# Designing a minibinder against a PemK-like protein

The target is a bacterial PemK-like protein, or possibly one domain of it: MRKYEAGTVVEVVFPFEEENASKRRPALVLSDDGGATLIVTKITSRNKGRRWDVCIKRDQFNGLSVDSFVQVDRVIKLSRDKVCDLIPRGSVGPLQLAVIMEKIREFKELSADKTGKSG

Its site comprises a helix running from Pro94 through Glu106, the preceding Gly93, and a neighbouring strand and loop spanning Val54 to Asp59.

The starting binder has 94 residues: MTELEEAEELFERLGEAHKEARRKGETKSPGYRREVRDIVRSLREVLRPLYRSEEERRLVLRALDELEEGAIEYPPDFDDYLRAFRRIVEELAR

A model of the two together, with the target as the first chain:
């Protein structure tokens, strides 16, 4: 079973857009254990100034068509069947991935503080 | 002197060079770019003994490219890039 490395940029069909089968969106793979699902986060080209968006500049490796934003606060579990192509669009570099992962950690810590002590 | 100690000296040099260039608005200047490239080249040599696999080599070489580009193109984010790179080096040395 093919396993995507963290940092891989894939084309996916998001659940809320399934009735429009032609609509594909990039997503960043955060983890994949080879099972039926992977953990991803959304990538958008729209700059909405959101606090938890992390800018990614398009480069020759990541397969993005334009400068984009990773939505760190919108991490989801995605069925592998929603990944559109066997060959991914590309990958983000290890430093950008590390920055994104740190931002995810920060978001989770802040969210845990608002619901109580996380221990 | 260990590879970690040599790398840390180079991280300090890079951080200082970036801060000075950012203060002067010169992160795109040819002189600064040359200094960044020289430091990154030295980092490449210092880190070479830490690679245990081709996978780790490719990871570090791409991270070095990102560090160089980040020092120039992503000035506000560069401290995050440098911190991320230090973490990668620490994991390699483990």
């Amino acid at each position: 079973m093919r396993k995507y490395e963290a940092g891989t940029v894939v084309e996916v069909v998001f659940p809320f857009e399934e009735e429009n089968a032609s609509k594909r969106r990039p997503a960043l793979v955060l983890s994949d254990d080879g099972g039926a699902t992977l953990i991803v986060t959304k990538i958008t080209s729209r700059n909405k100034g959101r606090r938890w968006d992390v800018c990614i500049k398009r480069d020759q490796f990541n397969g993005l068509s334009v400068d984009s934003f990773v939505q760190v606060d919108r991490v989801i579990k995605l069925s592998r069947d929603k990944v559109c192509d066997l060959i991914p669009r590309g990958s983000v570099g290890p430093l950008q991935l590390a920055v994104i992962m740190e931002k995810i950690r920060e978001f989770k810590e802040l969210s845990a503080d608002k619901t109580g002590k996380s221990g | 002197m260990t590879e970690l100690e040599e790398a840390e000296e180079l991280f300090e040099r890079l951080g200082e060079a970036h801060k000075e260039a950012r203060r002067k608005g010169e992160t795109k200047s040819p002189g600064y770019r040359r200094e960044v490239r020289d430091i990154v080249r030295s980092l490449r040599e210092v880190l070479r003994p830490l690679y245990r696999s081709e996978e780790e080599r490719r990871l570090v070489l791409r991270a070095l490219d990102e560090l160089e580009e980040g020092a120039i193109e992503y000035p506000p984010d560069f401290d995050d890039y440098l911190r991320a790179f230090r973490r990668i080096v620490e994991e390699l040395a483990r």

Each round changes the running best, and only improvements carry forward. All structures and shifts in binding are computed predictions, unconfirmed by measurement.

## Along the target helix and its flanks

Round 1 changes glutamate 66 to aspartate and phenylalanine 85 to histidine. Both original residues touch target Leu95, and the glutamate hydrogen-bonds to the backbone of Leu95 and Gln96. What is the expected effect?

Binding is expected to diminish greatly, and no reliable bound arrangement emerges. Aspartate may be too short to reach the backbone, but either change could be responsible.

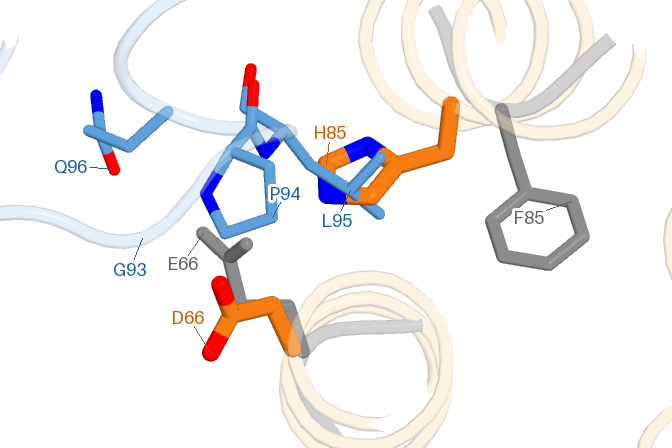
Glutamate 66 to aspartate and phenylalanine 85 to histidine, overlaid on the earlier pose, with old side chains gray, new ones orange and target Gly93 through Gln96 blue. The close-ups each come from a single predicted structure, whose polar contacts are dashed; the description keeps to bonds found in a majority of the models.

Round 2 changes tyrosine 74 to lysine, at a loop position resting against target Lys57. What is the predicted effect?

Neutral. Lysine only grazes target Cys55, Lys57 and Gln96, suggesting that the ring's packing contributes little in this design.

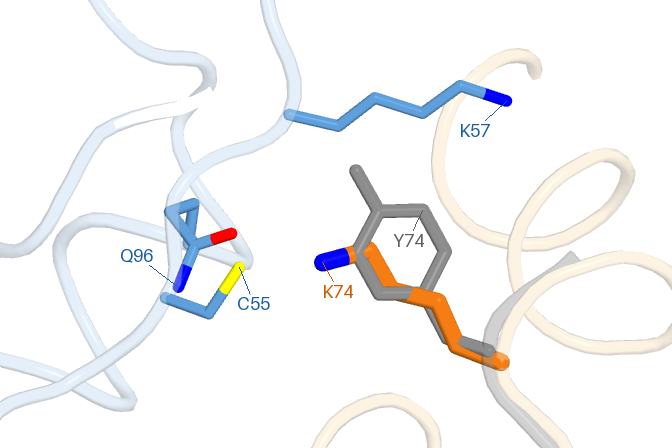
Tyrosine 74 to lysine, beside target Cys55, Lys57 and Gln96.

Round 3 changes alanine 84 to valine, where the binder's fourth helix meets target Leu95. True or false: the variant binds less well than the running best?

False; it is predicted to bind better and becomes the running best. Valine touches target Leu95, Ala98 and Val99, so its branched side chain probably fills this hydrophobic patch more fully. Binder Asp80 also gains a salt bridge to target Lys103.

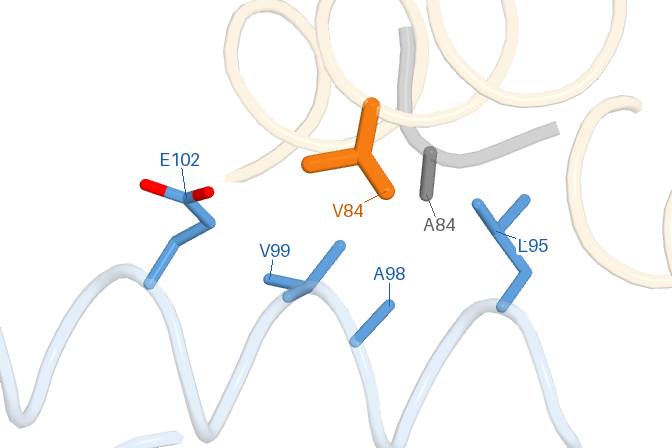
Alanine 84 to valine, beside target Leu95, Ala98 and Val99.

Round 4 changes arginine 87 to asparagine. The arginine, one turn further along, forms a salt bridge with target Glu102. True or false: binding changes very little?

False; predicted binding deteriorates. Short, neutral asparagine hardly reaches that glutamate, and two other salt bridges disappear, so lost charge pairing is the likely cost.

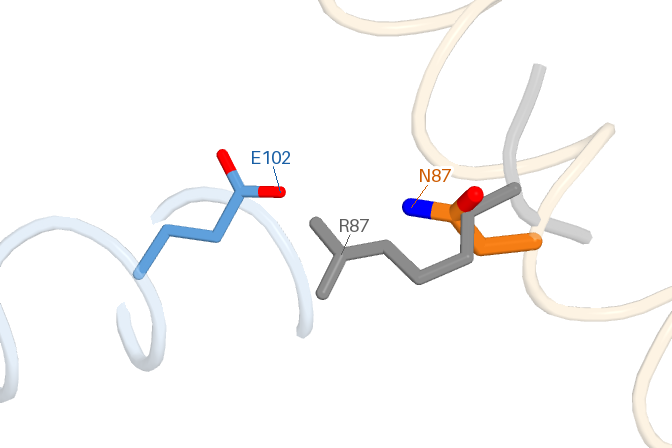
Arginine 87 to asparagine, beside target Glu102.

Round 5 changes glutamate 66 to lysine, where the binder's third helix hydrogen-bonds to the backbone of target Leu95 and Gln96. Does binding get worse or better?

Much worse, the prediction says, with no dependable placement of the binder. Exposed backbone NH groups at the start of a helix suit a negative hydrogen-bond acceptor, a role lysine presumably cannot fill.

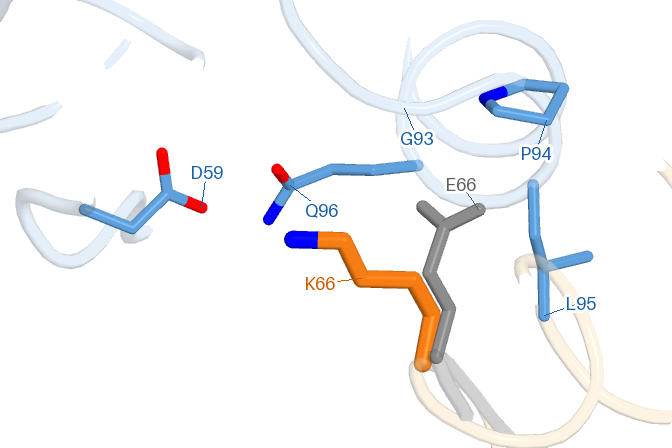
Glutamate 66 to lysine, overlaid on the earlier pose near target Gly93 through Gln96.

Round 6 changes tyrosine 81 to phenylalanine. This fourth-helix tyrosine lies against target Leu95 and Val99 and hydrogen-bonds to Gln96. What effect is expected?

Binding is expected to diminish. Phenylalanine touches all three residues but loses the hydrogen bond, probably without enough extra packing to compensate.

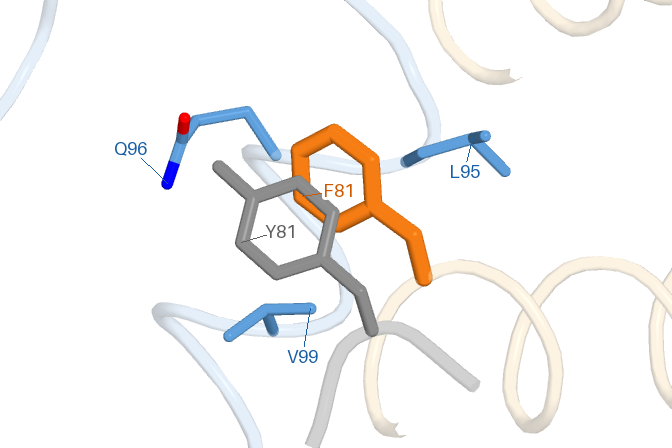
Tyrosine 81 to phenylalanine, beside target Leu95, Gln96 and Val99.

Round 7 changes aspartate 77 to glutamine and tyrosine 81 to tryptophan. The aspartate, also in the fourth helix, skims target Val54, Cys55 and Lys103, while the tyrosine contacts Leu95, Gln96 and Val99. What is the modelled effect?

Positive, so both changes join Val84 in the running best. Glutamine hydrogen-bonds to the backbone of target Cys55. Tryptophan covers target Leu95, Gln96 and Val99, its larger ring perhaps offsetting the lost tyrosine hydrogen bond. Neither change can be credited alone.

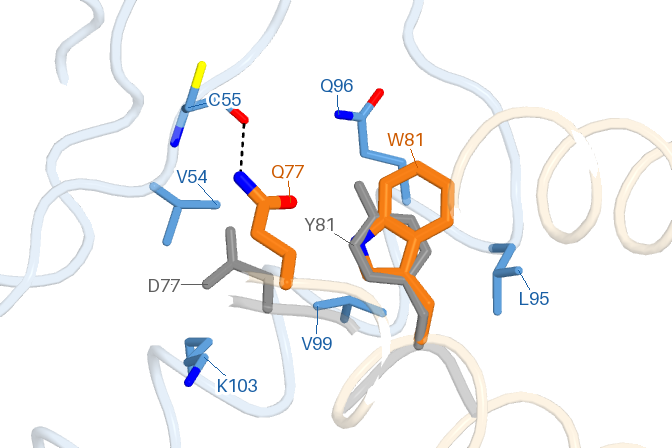
Aspartate 77 to glutamine and tyrosine 81 to tryptophan, beside target Cys55, Leu95, Gln96 and Val99.

## The target strand and the interface rim

Round 8 changes leucine 59 to asparagine and tyrosine 74 to phenylalanine. The third-helix leucine rests on target Pro94. The tyrosine now touches target Ile56 and Lys57 and hydrogen-bonds to the latter's backbone. True or false: the variant falls short of the running best?

True; it is predicted to bind less well. Asparagine only brushes the proline, and phenylalanine retains just the packing against target Lys57. Either loss could matter.

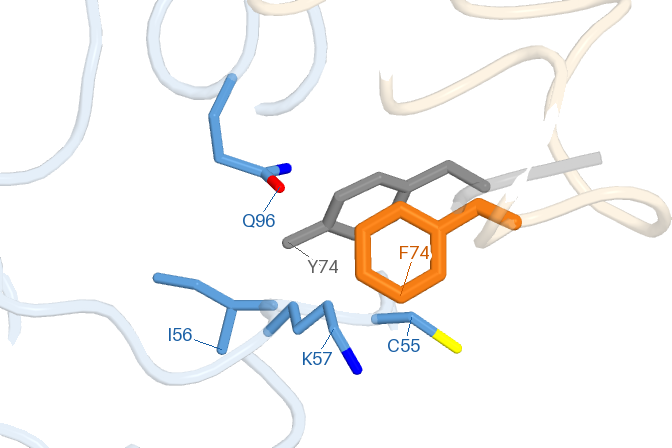
Tyrosine 74 to phenylalanine, beside target Ile56 and Lys57.

Round 9 changes glutamate 73 to serine and tyrosine 74 to phenylalanine. Both original residues contact target Lys57 where the binder's third helix ends. True or false: binding hardly shifts?

False; computed binding deteriorates sharply. Serine scarcely reaches that lysine and phenylalanine lacks the backbone bond. A new salt bridge from binder Glu69 to the lysine apparently cannot compensate.

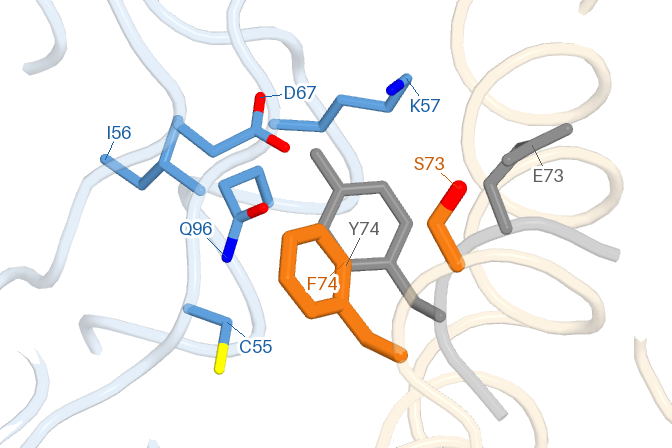
Glutamate 73 to serine and tyrosine 74 to phenylalanine, beside target Cys55 through Lys57.

Round 10 changes only tyrosine 74 to phenylalanine, at its contact with target Ile56 and Lys57. Is binding worse or better?

Much worse, as modelled. The ring touches target Cys55 and Lys57, but both its backbone bond and that of binder Gln77 vanish. The hydroxyl probably anchors this edge. In round 2, when lysine is tolerated, the tyrosine has no such bond to lose.

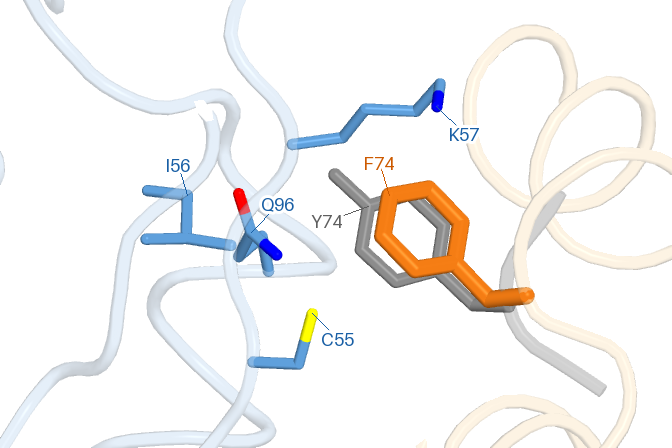
Tyrosine 74 to phenylalanine, beside target Cys55 through Lys57.

Round 11 changes glutamate 55 to arginine and glutamate 73 to serine, both in the third helix. The first glutamate has no lasting target contact, while the second touches target Lys57. What is the expected effect?

Binding is expected to diminish. Arginine finds no steady partner and serine still touches the lysine, so the contacts leave this unexplained.

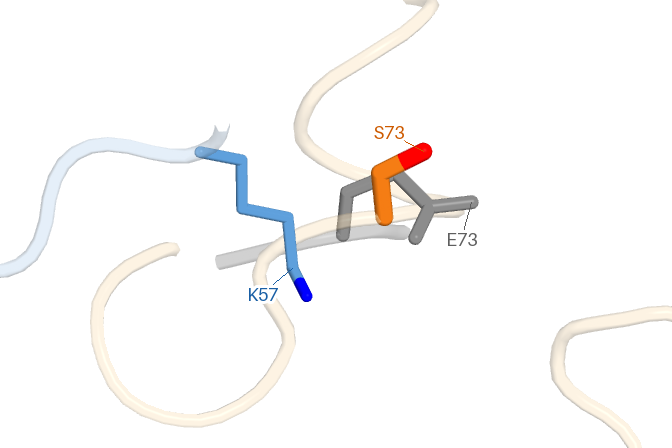
Glutamate 73 to serine, beside target Lys57.

Round 12 changes glutamate 69 to glutamine. This third-helix glutamate sits near the similarly charged target Asp59. What is the predicted effect?

Neutral. Glutamine removes the like-charge pairing without forming a stable contact, suggesting that the repulsion costs little.

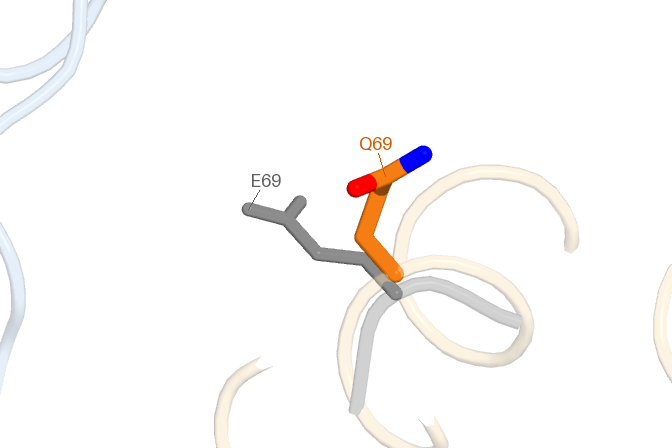
Glutamate 69 to glutamine, with no target residue close enough to draw.

Round 13 changes tyrosine 74 to phenylalanine and isoleucine 88 to methionine. The tyrosine bonds to target Lys57, and the fourth-helix isoleucine grazes target Leu95. True or false: the variant binds less well?

True, by a large predicted margin. Methionine settles against that leucine, but binder positions 74 and 77 again lose their backbone bonds, probably the dominant effect.

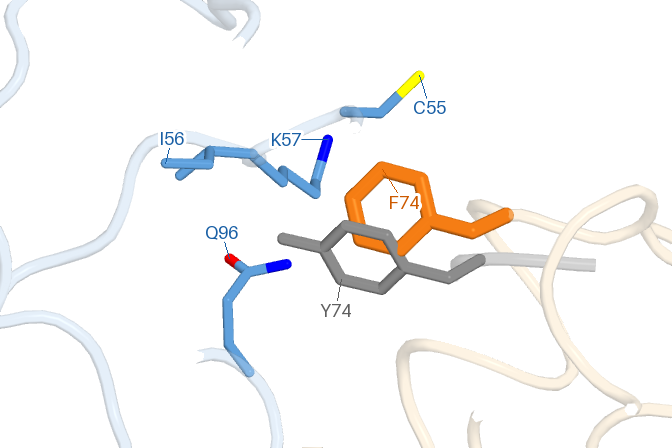
Tyrosine 74 to phenylalanine, near target Cys55 and Lys57.

Round 14 changes tyrosine 74 to phenylalanine and aspartate 80 to leucine. The originals pair with target Lys57 and Lys103, respectively. True or false: binding changes very little?

False; modelled binding deteriorates, though less than with phenylalanine alone. Leucine trades a salt bridge for packing against target Val99, Glu102 and Lys103, and binder Gln77 keeps its bond. Either may soften the hydroxyl's loss.

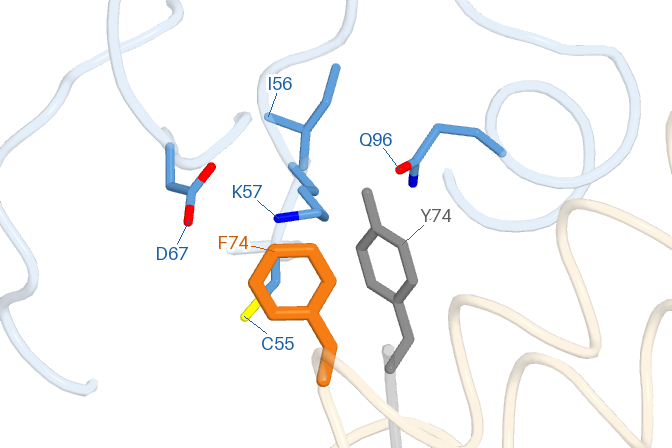
Tyrosine 74 to phenylalanine, near target Cys55, Ile56 and Lys57.

Round 15 changes glutamate 69 to glutamine, near target Asp59, and tyrosine 74 to phenylalanine, against target Ile56 and Lys57. Does binding get worse or better?

It is predicted to get far worse. Glutamine has no steady partner, and phenylalanine merely leans on the lysine. Since the glutamine is neutral alone, the missing hydroxyl is the likely cause.

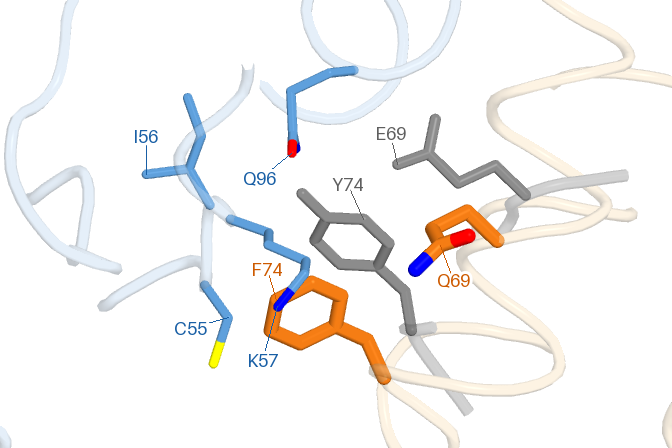
Glutamate 69 to glutamine and tyrosine 74 to phenylalanine, with target Cys55 through Lys57.

## The first turn of the target helix

Round 16 changes tyrosine 74 to phenylalanine and tryptophan 81 to tyrosine. The old tyrosine bonds to target Lys57, and the tryptophan covers target Leu95, Gln96 and Val99. What effect is expected?

Binding is expected to diminish. Binder Tyr81 regains its hydrogen bond to target Gln96, while position 74 loses its own. The decline is milder than with phenylalanine alone, so this gives no evidence that tryptophan outperforms tyrosine.

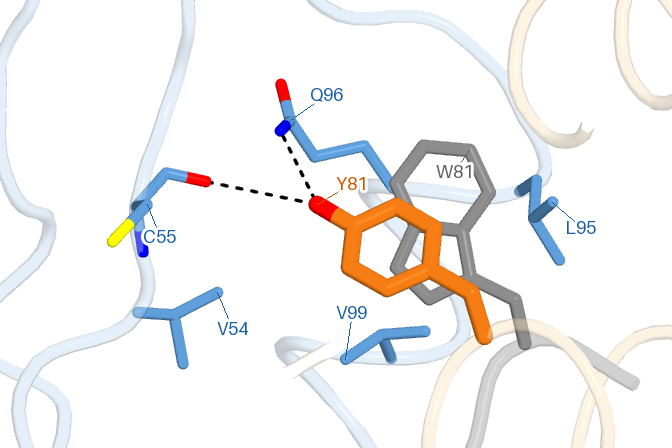
Tryptophan 81 to tyrosine, beside target Leu95, Gln96 and Val99.

Round 17 changes leucine 59 to phenylalanine, at its contact with target Pro94. What is the computed effect?

Neutral. Phenylalanine rests on the same proline, which seems to accept either hydrophobic side chain.

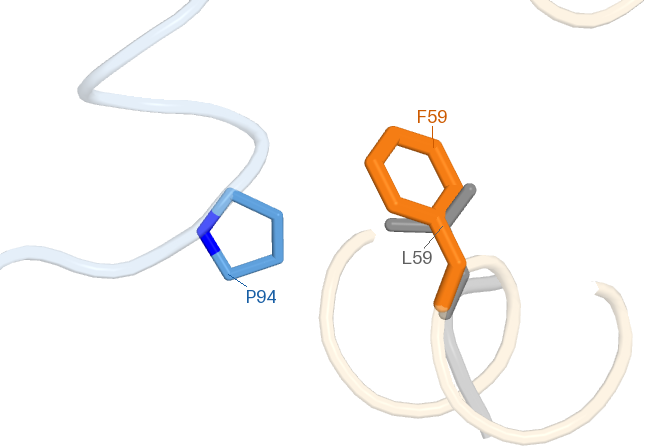
Leucine 59 to phenylalanine, beside target Pro94.

Round 18 changes glutamate 66 to leucine and phenylalanine 85 to tyrosine. The glutamate bonds to the target helix's backbone, and the phenylalanine touches target Leu95. True or false: the variant falls short of the running best?

True; predicted binding is far weaker, and the binder's placement is uncertain. Leucine's side chain cannot accept hydrogen bonds, a plausible cause, although the tyrosine may contribute.

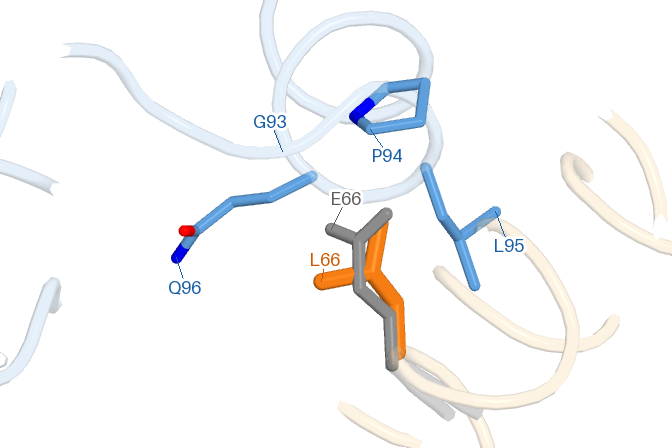
Glutamate 66 to leucine, overlaid on the earlier pose near target Gly93 through Gln96.

## The whole interface

The overall best comes from round 7 and combines alanine 84 to valine, aspartate 77 to glutamine and tyrosine 81 to tryptophan. Its interface is confidently modelled, and it is predicted to bind better than the start.

Its sequence is: MTELEEAEELFERLGEAHKEARRKGETKSPGYRREVRDIVRSLREVLRPLYRSEEERRLVLRALDELEEGAIEYPPQFDDWLRVFRRIVEELAR

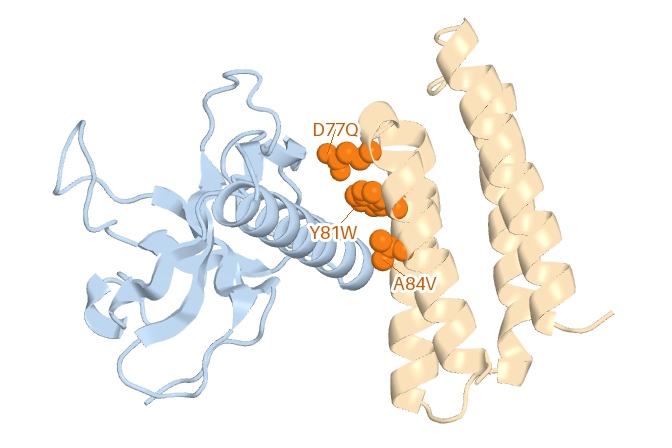
The final complex, with the target pale blue, the binder pale orange and changed side chains as orange spheres.

The predictions favor a binder that caps the target helix with Glu66 and covers target Leu95, Ala98 and Val99 with hydrophobic side chains, notably Val84, supported by Leu67 and Phe85. Binder position 81 appears to suit tryptophan or tyrosine, and position 59 accepts leucine or phenylalanine. Along the target strand and loop, they favor backbone hydrogen bonds from binder Tyr74 and Gln77. At the rim, binder Arg87 pairs with target Glu102.

They argue against replacing binder Glu66, putting phenylalanine at 74 or 81, or giving up the salt bridge at 87. Serine at 73 also warrants caution, though it is never tried alone.